The binder covered a largely hydrophobic patch on the helices of a polyhydroxyalkanoic acid synthase from unclassified Xanthomonadales. Leucine, isoleucine and phenylalanine side chains made up much of this surface, with lysines and an arginine-serine-glycine stretch at its edge. The binder was a 122-residue nanobody, and both chains are numbered sequentially. Every structure and every effect on binding described here was computed rather than measured.

Target sequence: MATWTVSRSSNRPGGFWHDRRVRSQTGTTMSQISIIRKHDKSMKAAKSAVNKVAAAIAKKFSVEHQWEDNILHFSRSGVDGHIALSQGQVEVHVKLGFLLMFIREPVATEIERVLDKEFG

Starting nanobody: QVQLVESGGGLVQAGGSLRLSCAASGRTFDDLNFGWFRQAPGKERDIVAAILARSGKTYYADSVKGRFTISRDNAKNTVYLQMNSLKPEDTAVYYCNAAGVNRGGGDLVFSWGQGTQVTVSS

The predicted pose of the binder on its target:
Amino acid sequence: MATWTVSRSSNRPGGFWHDRRVRSQTGTTMSQISIIRKHDKSMKAAKSAVNKVAAAIAKKFSVEHQWEDNILHFSRSGVDGHIALSQGQVEVHVKLGFLLMFIREPVATEIERVLDKEFG
Amino acid sequence: QVQLVESGGGLVQAGGSLRLSCAASGRTFDDLNFGWFRQAPGKERDIVAAILARSGKTYYADSVKGRFTISRDNAKNTVYLQMNSLKPEDTAVYYCNAAGVNRGGGDLVFSWGQGTQVTVSS
């Protein structure tokens, strides 16, 4: 655990980051978001939905994105992520730079909103 | 978006002090977290210190704790890093970083300055 999280164990309970979509470890400067949803779309329809999710994420977070097979990668300074698409499932994984970990929850909530709009 | 300009770097002898400044332009300064990072040749850019929006909580890397102080002046839209008891291993390019969500626009802010060189000679 890096010194950046030590204050969590001094005077307050709840020592670790407990968001199952984010994991903090000693020496790491990244926070993670992981969101998984099931779907019953064809792969063609699912790819169309992912493109809409990606466009919204790109607009909100100013990321560049590109497909590689069934994985849409997106990135900018401080944000690195992907949307992995398979039959019946879509997964969004995001790694956030150190200063963005303090606003992880709003970021994850917005991604969930956009994902649920297109897959929910 | 936020633009950041660092200043105050230079050459200093070990044991000396420098004060770095990070001037931010834009209307959202008060809502942003700021951090100082540094990068030595051939190494990754590492966190040195951070100061949070609103609460003003500060964080320091173990290697600088007790020697460096981060602060912010919201009236001047400026973040400072006071560096005391400097060591040769503090030699690096120092970068200011701002991160947060614009209050009025909702867009993500994550911006770097161009950096300022700090060189500590023995």

At the start, binder residues N33, F37, N97 and A99 surrounded target L99, while CDR2 lay against target F102. In CDR3, L108 touched target F61 and L100, and F110 rested on target S77, G78 and L100. Each round edited the working design, meaning the best one so far.

Round 1 combined G to T at position 105 with F to D at position 110, and the variant was predicted to associate far more readily than the starting nanobody. The aspartate gave up the ring's contacts with target G78 and L100 and formed a hydrogen bond to target S77. The pose shifted, bringing binder N33 against target L99. Position 105 had no steady contact before or after, which points to D110, although the edits were not tested separately. Both were kept.

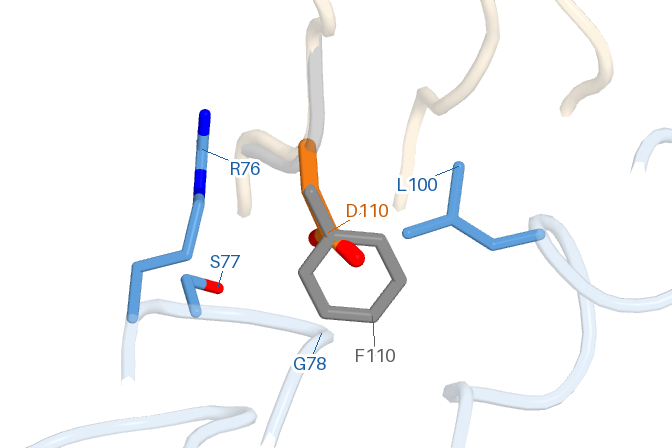
F to D at position 110 beside target R76, S77, G78 and L100, with the old side chain gray, the new one orange and target residues blue. Dashes in these pictures mark polar contacts in a single prediction; the text counts only contacts that most of the models share.

For the binder carrying G to D at position 100, in round 2, predicted association was disfavored relative to the working design. This CDR3 glycine had grazed target L100 and I103, and the aspartate grazed only I103. The binder moved and its N33 lost hold of target L99, perhaps because a charge fitted poorly beside this nonpolar patch. The edit was dropped.

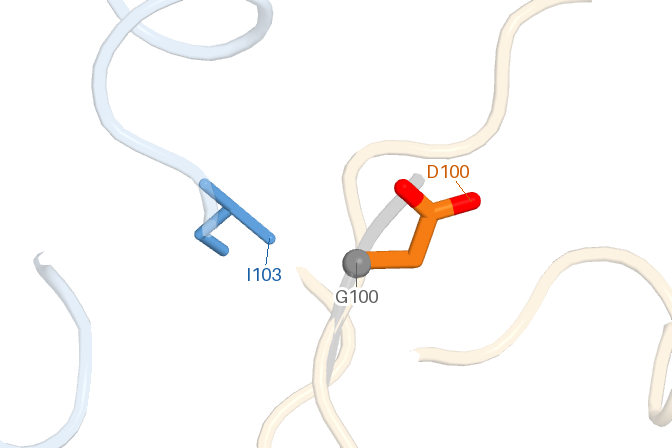
G to D at position 100 near target I103.

In round 3, N to M at position 33 produced a loss in modelled binding. In CDR1, methionine touched target L99, F102 and I103 but could not make asparagine's hydrogen bond to the L99 backbone. CDR3 also lost hydrogen bonds to target R76 and S77. The added hydrophobic contact apparently did not compensate, and asparagine stayed.

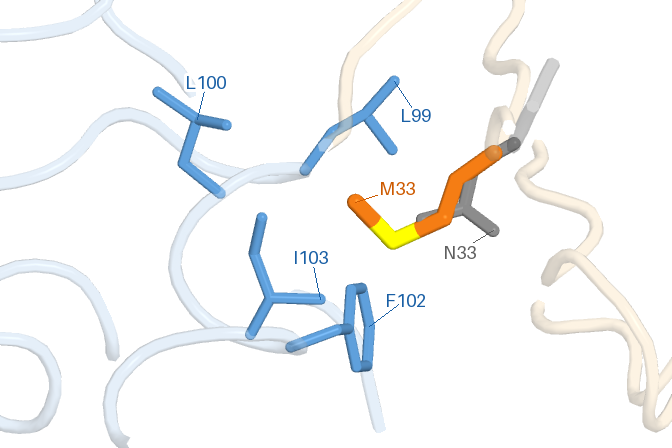
N to M at position 33 with target L99, F102 and I103.

The round 4 variant, L to Y at position 108, was predicted to associate less readily than the working design. Leucine had lain against target F61, R76 and L100, with its backbone bonded to R76. Tyrosine kept F61 but turned toward target K60, I103 and V107, bonding to the backbone of P106. The bond from binder D110 to target S77 also disappeared. Leucine was retained.

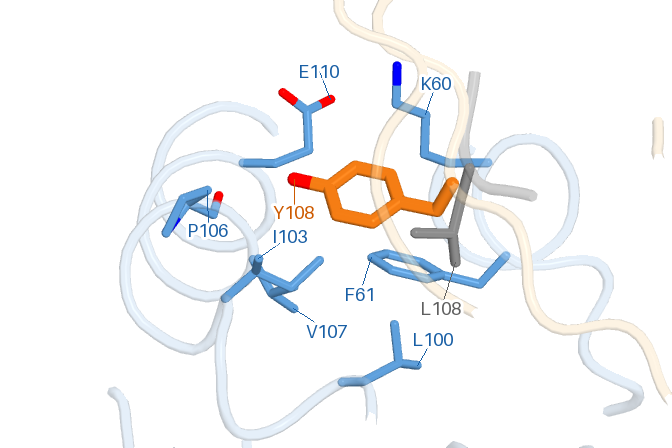
L to Y at position 108 among target K60, F61, I103, P106 and V107.

With G to S at position 35 and G to Y at position 106, in round 5, computed association was strongly disfavored. The glycines had only brushed target L99 and K60, respectively. The variant could not be placed reliably on the target, so contacts could not explain the loss or assign it to either edit. Neither was kept.

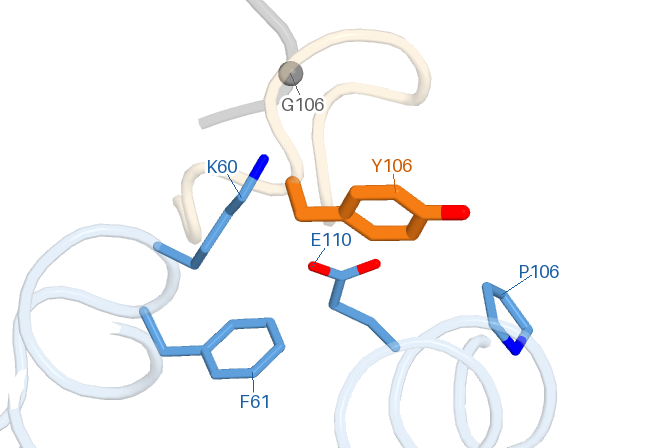
G to Y at position 106 with target K60, F61, P106 and E110.

Introduced in round 6, D to Q at position 110 produced a large loss in predicted binding. Glutamine still hydrogen-bonded to target S77, but the pose changed. CDR3 gained bonds to target K60 and lost its bond to R76, while binder F37 slid off target F98. Aspartate's shorter reach or its charge may have mattered near the target arginine, and it stayed.

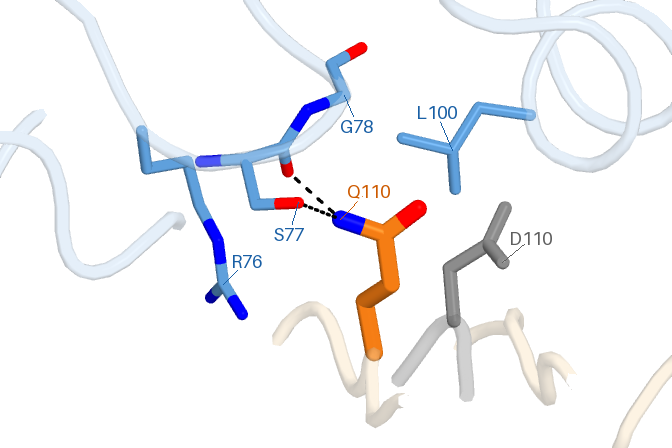
D to Q at position 110 beside target R76, S77 and G78.

Round 7 tried L to W at position 108, and this variant was expected to associate far less readily than the working design. No dependable model of the complex emerged. The indole was plausibly too large for leucine's place among target F61, R76 and L100. The edit was discarded.

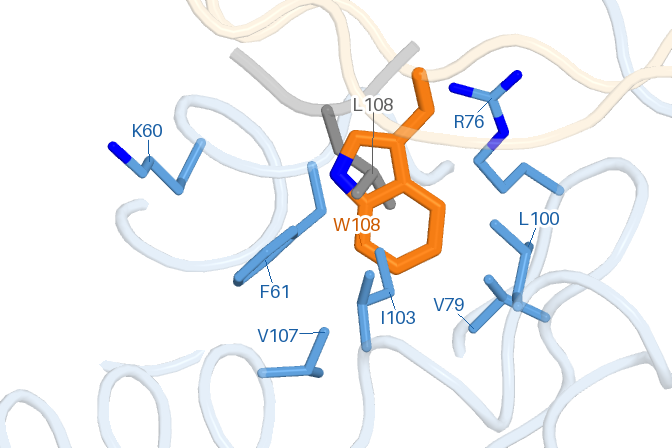
L to W at position 108 among target F61, R76, V79 and L100.

For N to F at position 33, in round 8, modelled association was heavily disfavored. The ring lay against target L99 and F102 but, like methionine, offered no hydrogen bond to the L99 backbone. This suggested that the site needed a small polar group despite its greasy surroundings. Asparagine was retained.

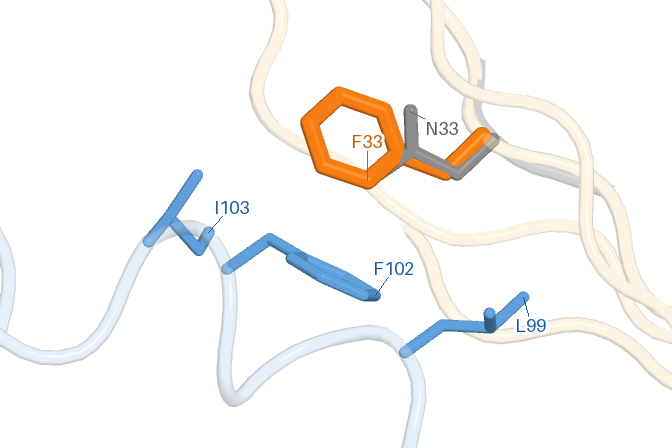
N to F at position 33 with target L99, F102 and I103.

In round 9, V to F at position 101 produced a gain in predicted binding. Valine had scarcely reached target I103, whereas phenylalanine extended from CDR3 to target F61, I103, P106 and V107, probably covering unused hydrophobic surface. The backbones of binder G106 and D110 also gained hydrogen bonds to target K60 and R76, respectively. The edit joined the working design.

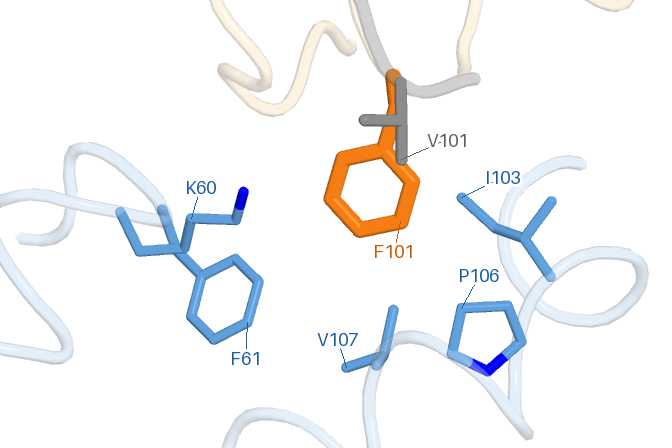
V to F at position 101 among target F61, I103, P106 and V107.

Round 10 applied L to Y at position 108 to the new working design, and the variant was predicted to associate far less readily. Tyrosine kept leucine's contacts and added target I103 and V107, but binder F101 lost those same residues along with target F61. The rings seemed to compete for one space, and the edit was dropped.

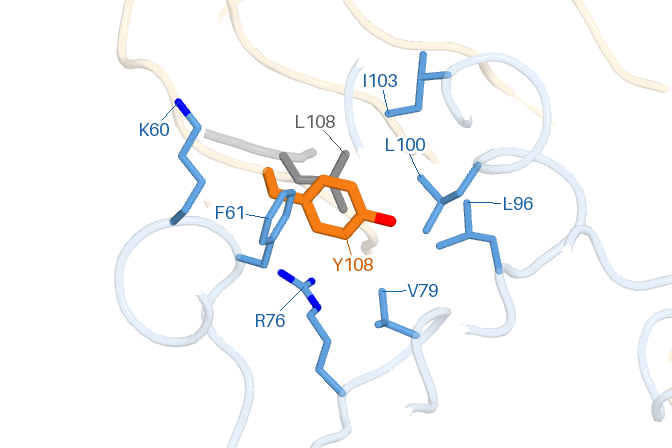
L to Y at position 108 among target F61, R76, L100 and I103.

For the binder carrying K to R at position 57, in round 11, computed association was on par with the working design. Although the pose shifted, neither side chain at this CDR2 position made lasting contact with the target. Lysine stayed.

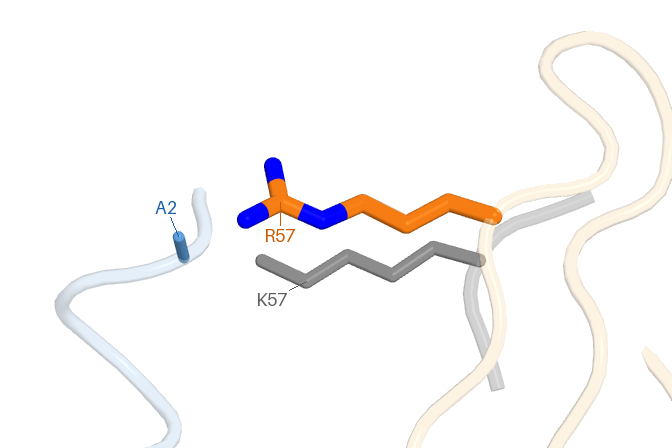
K to R at position 57 with target A2.

In round 12, D to H at position 110 produced a loss in modelled binding. Histidine kept the bonds to target R76 and S77 and also reached G78 and L100, but binder N33 came away from target L99. As with glutamine, a larger residue without the negative charge appeared to unsettle other parts of the interface. Aspartate was retained.

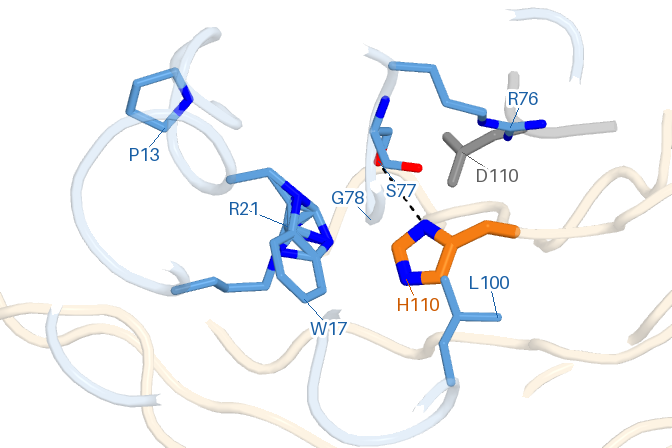
D to H at position 110 beside target R76, S77, G78 and L100.

The round 13 variant, D to L at position 107, was predicted to associate more readily than the working design. Despite its complementary charge, this CDR3 aspartate had hardly touched target K59 and K60. Leucine settled against K60, presumably along the nonpolar stem of the lysine. The edit was carried forward.

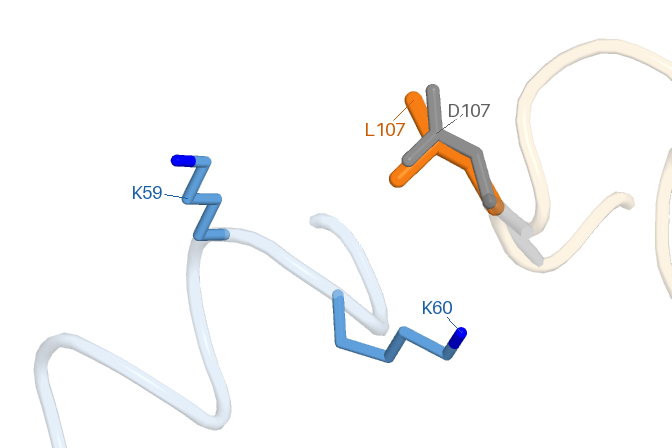
D to L at position 107 beside target K59 and K60.

With K to R at position 57 in round 14, predicted association matched that of the updated working design. The position again had no steady partner. A salt bridge from binder D46 to target R23 vanished at no evident cost, and the edit was not adopted.

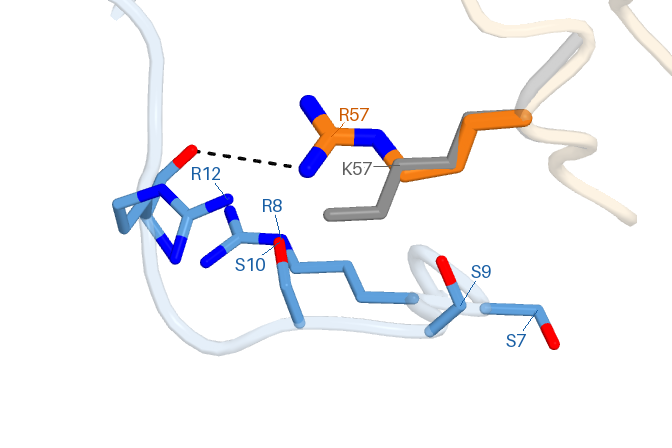
K to R at position 57 with target S7, R8, S9, S10 and R12.

Introduced together in round 15, K to R at position 57 and N to D at position 102 produced no net change in computed binding. Neither position engaged the target consistently before or after, and the working design stood.

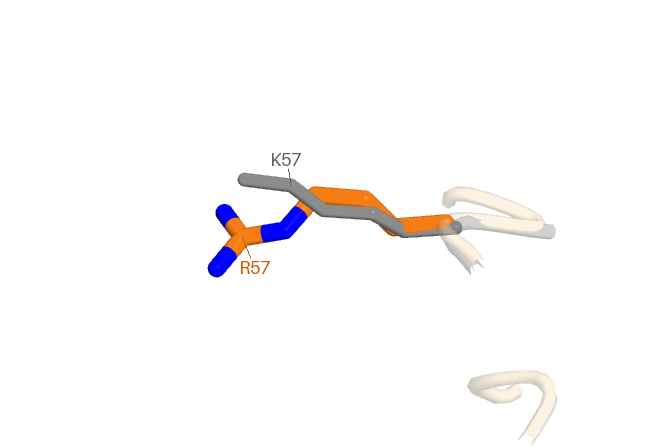
K to R at position 57, with no target residue close enough to be drawn.

The best design overall came from round 13 and was predicted to bind far better than the starting nanobody. Its edits all lay in CDR3: V to F at position 101, G to T at position 105, D to L at position 107 and F to D at position 110.

Final nanobody: QVQLVESGGGLVQAGGSLRLSCAASGRTFDDLNFGWFRQAPGKERDIVAAILARSGKTYYADSVKGRFTISRDNAKNTVYLQMNSLKPEDTAVYYCNAAGFNRGTGLLVDSWGQGTQVTVSS

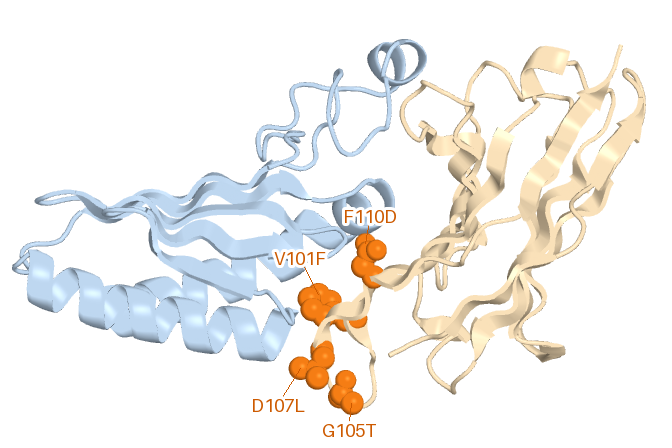
The whole final complex, with the target pale blue, the binder pale orange and side chains that differ from the start as orange spheres.

The predictions favored hydrophobic side chains sized to the target's helical patch, held in place by short polar ones. On the binder, that meant phenylalanine at 101 against target F61, I103 and V107, leucine at 108 against target F61 and L100, and leucine at 107 along target K60. The preferred polar anchors were asparagine at 33, bonded to the backbone of target L99, and aspartate at 110, bonded to target S77 and through its backbone to R76. Binder F37, I47, L52, N97 and A99 covered target F98, L99, L100 and F102 but were never varied.

The predictions disfavored large aromatics at binder position 108, hydrophobic replacements at 33, glutamine or histidine at 110, aspartate at 100, and serine at 35 paired with tyrosine at 106. Edits at 57 and 102 made little difference. Extra contacts at one position tended not to help when they displaced established ones elsewhere.